# Mutating an antibody Fv against an EssD-like domain

An arginine on a strand of the target, the Type VII secretion system protein EssD-like domain-containing protein from Eubacteriales, presents its positively charged side chain to an antibody Fv. All structures and binding changes described here are computed, and none is measured.

Target sequence: MGLFDLFKKKRNVSFAEIDSIEKAKEECRKGNLERMHIMSPIFGGSDDDSNILYVPVGINRIKEGYDDILADLVKQGKARSFDCTPEYKGNSAVPSKITITSGKDGVEVFKQTINVW

Starting Fv: VH: EVQLVESGGGLVQPGRSLRLSCTASGFNFWYIYMDWVRQAPGKGLEWVAEIKNFFGNVHTEYAESVKGRFTISRDDSKSIVYLQMNSLRTEDTALYYCTRRGFILSGGKSGYAFDVWGKGTTVTVSS VL: DIQMTQSPSSVSASVGDRVTITCRASQSIKNYLNWYQQKPGKAPKLLIYKASNLASGVPSRFSGSGSGTDFTLTISSLQPEDFASYFCQQNLKLPFTFGGGTKVEME

Here is the predicted structure of the unmutated complex.
């Protein structure tokens, strides 16, 4: 019972304390965060820092699942573009929410929100 | 380091054909939207055609003024985009730019724009 | 097709001046508007995407604003390298269309 509560508290506090990109990169080197491409390499996305978000382990797998769906929509000609919009809490450099939308000619055909923390 | 280089322009008579080439380097060509945009002498810019190849699915669109006469195509192994221009008219006279439609990201704000342009190749259609 | 009307067609200005260029769409394009700079004999160069976002390497003296149908490009303090033509472009829907351009020239 006390052990269970202790583990929950430790996990919650760490993301709010990552208040710079340098701290996020250090946590990534430690294996506590992972790199997430905003535009996936399957769409030609680069490894430039401008295309990278630092997210908790597990979030990138969810994003990759959405990228697979987006790839199918593009193959079918139903989508031409997408947007990926991160939202943050306080001064944290780790997104708390990520909204992904896609569409064609002003018509939205895909919208998903990842609640990160 | 990202470059687009057009070639194949020239002087031709109305009704004739030309094939433009655009060689791309310095980026992953396979999944990028590529466009032709033209600029007639002393006039503004006009979008001509788009092409996208995504896992062997090639999609193209054309401006109404060139539909049925122009064909955009690509050779992904050579990173080349082509514009085959048939039944040329005097109003097709322009500087033809090859351009990349890039996904731009800055400060968490994303968007698409023509972010890389070649220097253009001149097509003159004159009797 | 979405028509893009740009004004003025030209403006004479001096180094240090504030220059404002407007662009109007014939129907709402939300914020799907880009701005390009073109110097004589050169290809266009992206300045602003999605109405207000600076492209990489573009000086902060450039700014964009607007949404819907009315958009503005502002150069807060004109520099010698800013004498050029400027074009707006909508990319909400095909065919993508450009404004007629604004030439910013010395004096």
């Amino acid at each position: 019972m006390g052990l269970f509560d202790l583990f929950k508290k430790k996990r919650n506090v760490s993301f709010a304390e990552i208040d710079s990109i340098e701290k996020a990169k250090e946590e990534c080197r430690k294996g506590n965060l992972e790199r997430m491409h905003i535009m996936s390499p399957i769409f030609g996305g680069s490894d430039d820092d401008s295309n990278i978000l630092y997210v908790p382990v597990g979030i990138n797998r969810i994003k990759e699942g959405y990228d697979d769906i987006l790839a199918d929509l593009v193959k079918q000609g139903k989508a031409r573009s997408f947007d990926c919009t991160p939202e943050y809490k306080g001064n944290s450099a780790v997104p708390s929410k990520i909204t992904i939308t896609s569409g064609k000619d002003g018509v939205e055909v895909f919208k998903q929100t990842i609640n990160v923390w | 380091e990202v470059q687009l280089v057009e070639s194949g322009g020239g002087l031709v008579q109305p009704g004739r054909s030309l094939r433009l080439s655009c060689t791309a380097s310095g980026f992953n060509f396979w999944y990028i939207y590529m466009d032709w945009v033209r600029q007639a002498p002393g006039k503004g810019l006009e979008w001509v055609a788009e092409i996208k190849n995504f896992f062997g699915n090639v999609h193209t669109e054309y401006a109404e003024s060139v539909k049925g006469r122009f064909t955009i195509s690509r050779d992904d192994s050579k990173s080349i985009v082509y514009l085959q221009m048939n039944s040329l008219r005097t109003e097709d006279t322009a500087l033809y730019y090859c351009t990349r439609r890039g996904f731009i990201l800055s400060g968490g704000k994303s968007g698409y724009a023509f972010d890389v342009w070649g220097k253009g190749t001149t097509v003159t259609v004159s009797s | 097709d979405i028509q893009m009307t740009q004004s003025p067609s030209s403006v004479s200005a001096s180094v240090g001046d504030r220059v404002t260029i407007t662009c109007r769409a014939s129907q709402s394009i939300k914020n799907y508007l880009n701005w390009y700079q073109q110097k004589p004999g050169k290809a266009p160069k992206l300045l602003i995407y999605k109405a207000s976002n600076l492209a990489s390497g573009v000086p902060s003296r450039f700014s964009g604003s607007g949404s819907g149908t009315d958009f503005t490009l502002t150069i807060s303090s004109l520099q010698p390298e800013d004498f050029a033509s400027y074009f707006c472009q909508q990319n909400l829907k095909l065919p993508f269309t450009f404004g007629g351009g604004t030439k910013v020239e010395m004096e």

Binder residues are marked HC (heavy chain) or LC (light chain), and unmarked residues belong to the target. Numbering runs sequentially along each chain and follows no antibody scheme.

The arginine is Arg80. The site also includes acidic Asp83 on the same strand, nonpolar Ile38 and Met39 in a loop, and a helical patch around Phe43 and Val74. Each variant is built on and compared with the baseline, the best design so far.

## HC Y31N, HC Y112F and LC L94I

If the Fv undergoes HC Y31N, HC Y112F and LC L94I, its complex with the target is predicted to form far less readily. In the baseline, HC Tyr31 rests on Ile42 and Phe43, HC Tyr112 hydrogen-bonds to the Phe82 backbone, and LC Leu94 lies against Arg80. Losing a ring and a hydroxyl may weaken this arrangement, but the variant cannot be placed reliably.

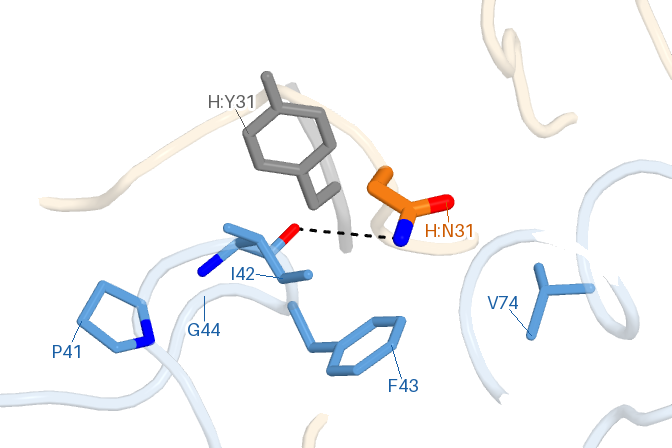
HC Y31N near Ile42 and Phe43, with the old side chain gray, the new one orange and target residues blue. Dashes in these pictures mark polar contacts in a single prediction; the text follows the consensus of the predictions, so the two can differ.

## HC N57T

With HC N57T in place, the modelled binder appears to match the baseline, which stays unchanged. Asparagine and threonine both only graze Lys75 from CDR-H2, so little seems to be at stake.

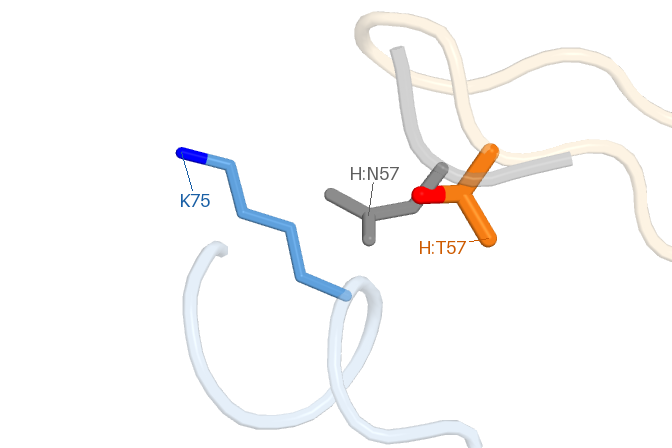
HC N57T beside Lys75.

## HC S110R

Introduce HC S110R and the result is a large decline in predicted binding. HC Ser110, in CDR-H3, hydrogen-bonds to Asp83. Arginine could in principle pair with that acid, but no dependable pose emerges. It may be too long for a space that suits serine.

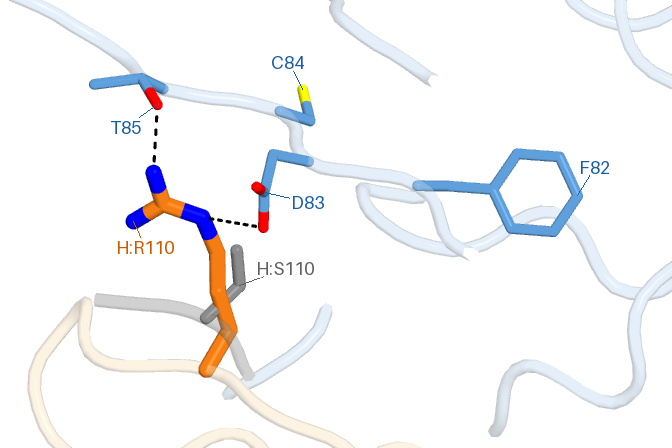
HC S110R near Phe82, Asp83 and Cys84.

## HC E50Y

For the HC E50Y variant, binding is expected to fall far below the baseline. HC Glu50 in CDR-H2 forms a salt bridge with Arg80, which a bulky, neutral tyrosine cannot reproduce. That loss is the likely cause, although the variant's own pose is uncertain.

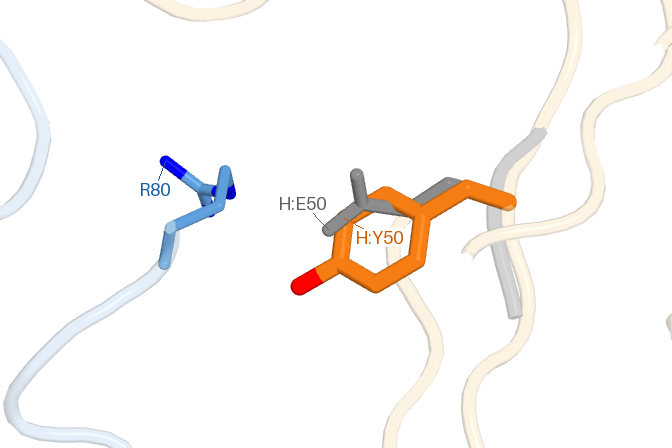
HC E50Y beside Arg80, with the variant laid onto the earlier design's pose.

## HC R101Q and HC Y112N

HC R101Q with HC Y112N leaves the predicted hold on the target looser. In CDR-H3, glutamine removes a positive charge close to Arg80, while asparagine gives up the tyrosine that meets Met39, Ser81 and the Phe82 backbone. That loss may outweigh any electrostatic relief, but the pose is unresolved and the effects cannot be separated.

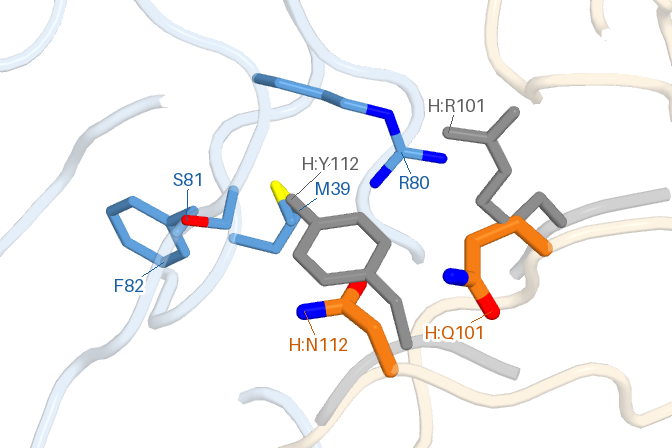
HC Y112N and HC R101Q with Met39, Arg80, Ser81 and Phe82.

## HC R101E

If the Fv takes HC R101E, the complex is predicted to form more readily. HC Arg101 holds a like charge near Arg80, whereas HC Glu101 makes a salt bridge with it. Turning repulsion into attraction is the probable source of the gain. LC Phe96 also replaces LC Leu94 against Arg80, and HC Asn57 settles against Lys75. This variant becomes the baseline.

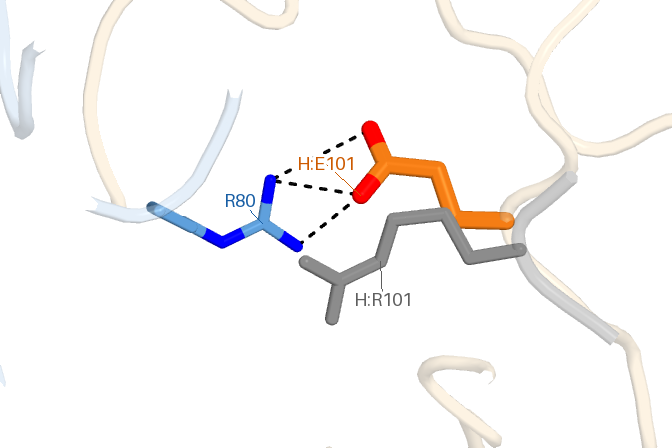
HC R101E beside Arg80.

## HC W30D and HC N57T

With HC W30D and HC N57T in place, the modelled Fv appears to outbind the baseline. Neither tryptophan nor aspartate at HC 30, in CDR-H1, keeps a stable target contact, and HC Thr57 only brushes Lys75, where asparagine packed. The contacts do not explain the gain. HC N57T alone is neutral on the starting design, which hints at HC W30D, though the background differs. Both mutations carry forward.

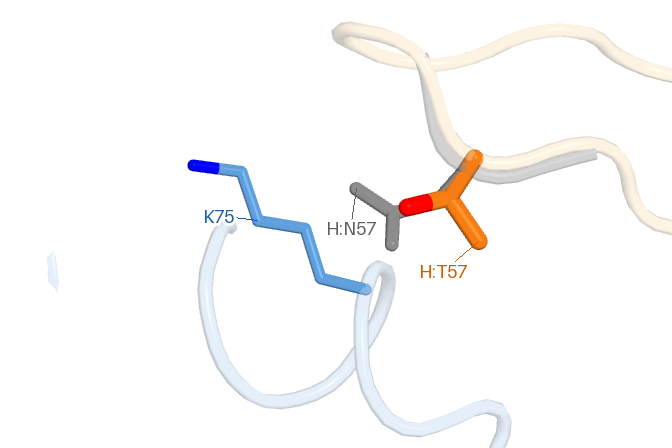
HC N57T next to Lys75.

## LC L94Y

Introduce LC L94Y and there is no clear shift in predicted binding. This CDR-L3 position keeps its backbone hydrogen bond to Asp105, and tyrosine adds a hydrogen bond to Arg80 and packing against Arg80 and Lys104. Meanwhile HC Tyr112 trades Met39 for Phe82. Extra contacts need not bring a net gain, and the baseline keeps leucine.

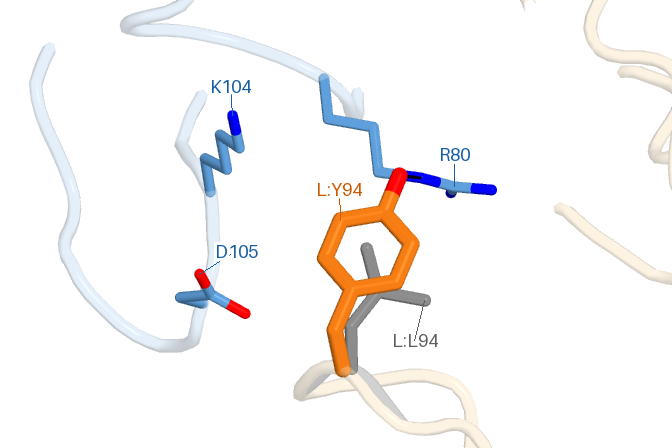
LC L94Y among Arg80, Lys104 and Asp105.

## HC F103K and LC L94K

For the variant combining HC F103K and LC L94K, binding is expected to drop sharply. HC Phe103 in CDR-H3 covers Ile38, Met39 and Phe82. Lysine reaches Asp83 and the Phe82 backbone but packs only against Met39. LC Lys94 brings positive charge near Arg80, and the salt bridge from HC Glu61 to Lys104 disappears. Lost nonpolar cover and added repulsion may both contribute.

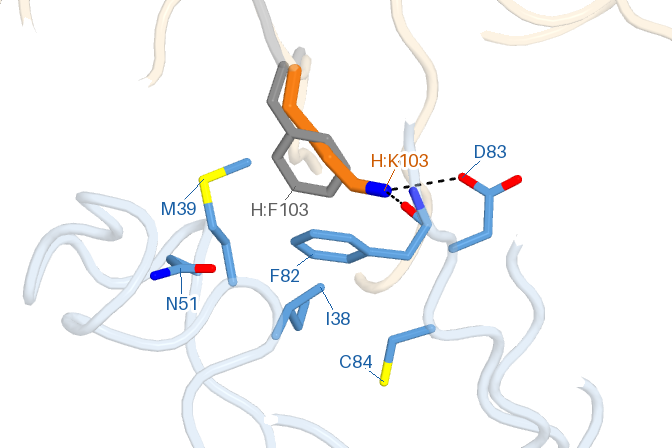
HC F103K with Ile38, Met39, Phe82 and Asp83.

## HC Y33D

HC Y33D loosens the computed hold on the target. HC Tyr33 in CDR-H1 lies along Arg80 and hydrogen-bonds to its backbone, and aspartate exchanges these contacts for a salt bridge. With HC Glu50 and HC Glu101 already paired to Arg80, another acid is probably worth less than the tyrosine.

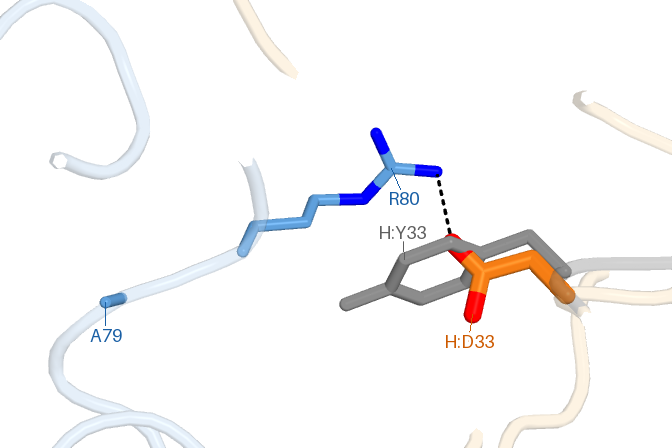
HC Y33D beside Ala79 and Arg80.

## HC F54I, HC F103Y and HC Y112F

If the Fv undergoes HC F54I, HC F103Y and HC Y112F, the complex is predicted to form much less readily. HC Phe54 in CDR-H2 spans Phe43, Ala71, Val74 and Lys75, while isoleucine reaches only Phe43 and Val74. HC Tyr103 adds a hydrogen bond to the Cys84 backbone and HC Phe112 adds packing against Phe82, but HC Glu61 loses Lys104. Poorer coverage of the helical patch is a plausible cause, though no mutation is isolated.

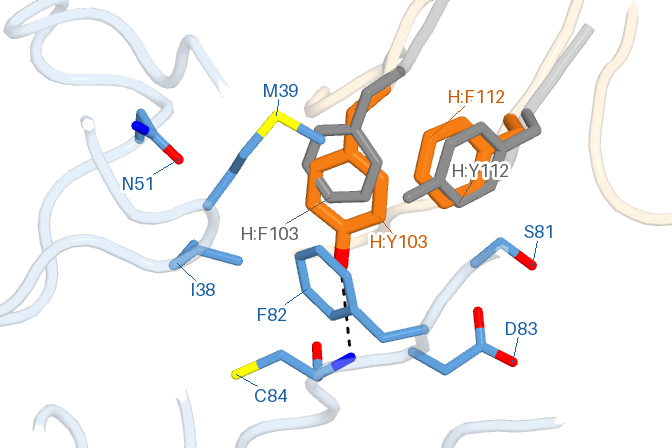
HC F103Y and HC Y112F with Ile38, Met39, Ser81, Phe82 and Cys84.

## HC F55H, HC L105S and LC Y32D

With HC F55H, HC L105S and LC Y32D in place, the Fv is predicted to outbind the baseline. In CDR-H2, HC His55 stays against Lys75 and swaps packing on Ile42 for a hydrogen bond to its backbone. In CDR-H3, HC Ser105 bonds to the Ser50 backbone, replacing leucine's contacts with Ile38, Ser50 and Asn51. In CDR-L1, LC Asp32 loses tyrosine's hydrogen bond to Asp83.

Polar side chains may suit these accessible backbone groups, but the credit belongs to the set, which becomes the baseline.

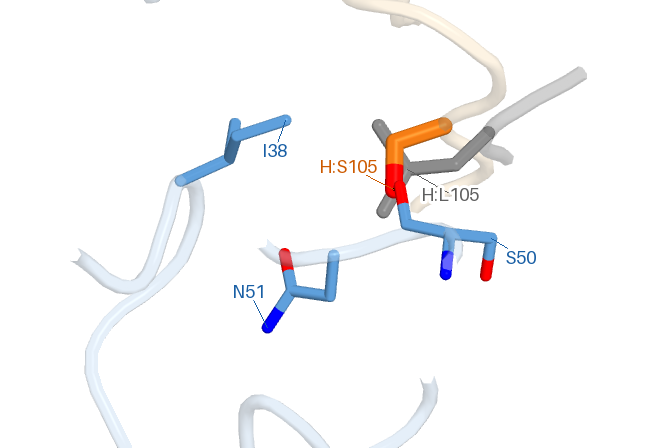
HC L105S near Ile38, Ser50 and Asn51.

## HC F103M

Introduce HC F103M and predicted binding declines. Phenylalanine here rests on Ile38 and Met39, whereas methionine meets Met39 and Phe82. HC Tyr112 also loses its hydrogen bond to the Phe82 backbone, although HC Tyr33 gains one to that of Arg80. Like lysine, methionine lets go of Ile38, suggesting that a rigid ring fits better than a flexible chain.

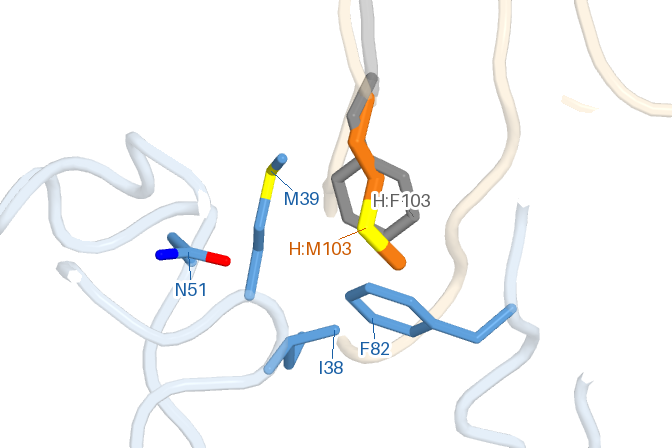
HC F103M with Ile38, Met39 and Phe82.

## HC S105R, HC G108F and LC F96Y

Once HC S105R, HC G108F and LC F96Y are combined, binding is expected to decrease steeply. HC Arg105 retains the bond to the Ser50 backbone and reaches Ile38. HC Phe108 meets Tyr88, where glycine only skimmed Pro86, and LC Tyr96 adds a hydrogen bond to its packing on Arg80. These contacts do not account for the loss, though added bulk or the removal of glycine could strain CDR-H3.

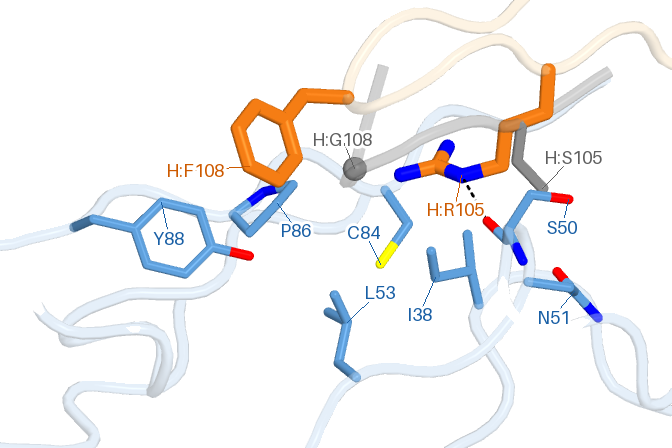
HC S105R and HC G108F with Ile38, Ser50, Pro86 and Tyr88.

## HC G108S

HC G108S leaves the predicted hold about as it is. Serine makes only glancing contact with Pro86 and Tyr88, much as glycine does with Pro86. Glycine therefore seems dispensable when its replacement is small, but it stays in the baseline.

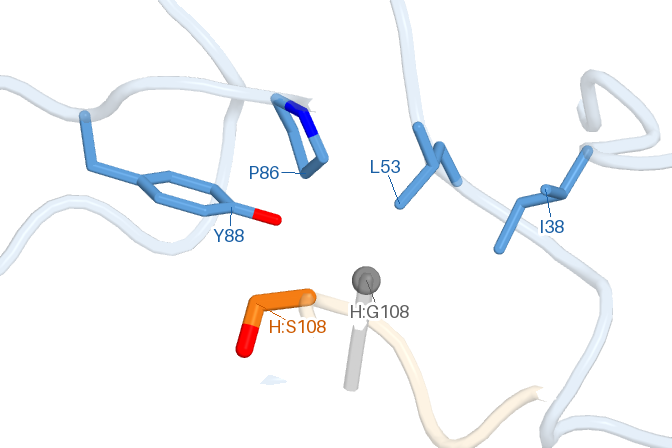
HC G108S near Pro86 and Tyr88.

## HC G108D and HC S110D

If the Fv takes HC G108D and HC S110D, the complex is predicted to form far less readily. The binder adopts a different pose, in which HC Asp108 has no lasting partner and HC Asp110 packs against and hydrogen-bonds to Tyr66. In the baseline, HC Ser110 sits lightly beside Asp83 and Cys84, so repulsion from Asp83 may help drive the move.

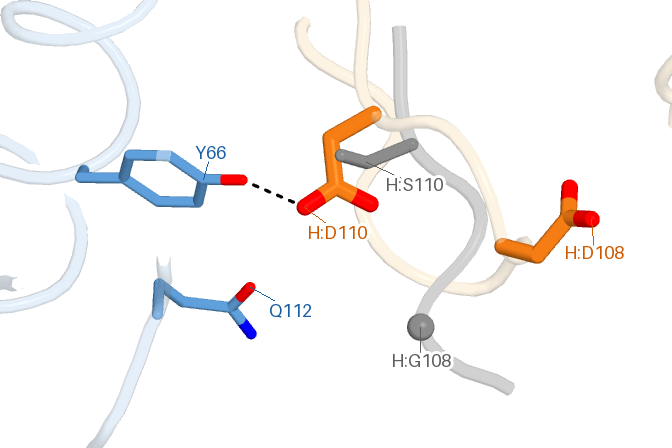
HC S110D and HC G108D with Tyr66 and Gln112, the old binder laid onto the new pose.

## The resulting design

The best design carries HC W30D, HC F55H, HC N57T, HC R101E, HC L105S and LC Y32D. It is predicted to bind far better than the start, and its interface is modelled with confidence.

Final Fv: VH: EVQLVESGGGLVQPGRSLRLSCTASGFNFDYIYMDWVRQAPGKGLEWVAEIKNFHGTVHTEYAESVKGRFTISRDDSKSIVYLQMNSLRTEDTALYYCTREGFISSGGKSGYAFDVWGKGTTVTVSS VL: DIQMTQSPSSVSASVGDRVTITCRASQSIKNDLNWYQQKPGKAPKLLIYKASNLASGVPSRFSGSGSGTDFTLTISSLQPEDFASYFCQQNLKLPFTFGGGTKVEME

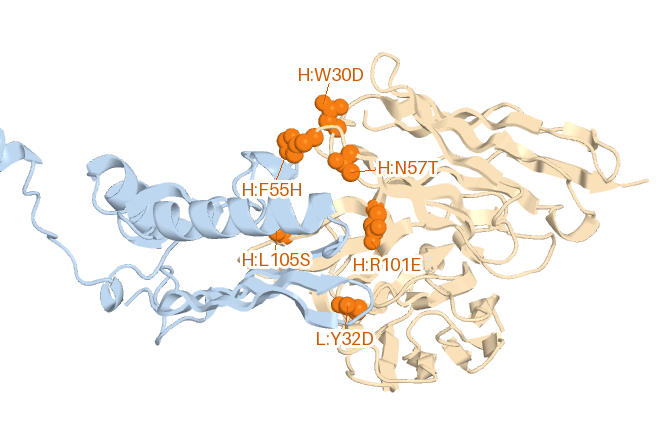
The whole final complex, with the target pale blue, the binder pale orange and side chains that differ from the start as orange spheres.

## What this target wants from a binder

The predictions favor surrounding Arg80 with both acids and rings: glutamates at HC 50 and HC 101 for salt bridges, and HC Tyr33 and LC Phe96 for packing. Charges are also matched elsewhere, with LC Lys50 at Asp83 and framework HC Glu61 at Lys104.

The nonpolar patches appear to prefer aromatic side chains. HC Phe103 on Ile38 and Met39 has the most direct support. HC Phe54 and HC Tyr31 around Phe43, and HC Tyr112 at Met39 and the Phe82 backbone, also look worth keeping, though they are changed only in combinations. Hydrogen-bonding residues at HC 55 and HC 105 are likewise favored as part of a set.

The predictions argue against positive charge near Arg80, trading HC Tyr33 for another acid, and flexible chains at HC 103. Small, neutral residues look safest at HC 108 and HC 110, since every variant with bulk or charge there is predicted to bind far worse.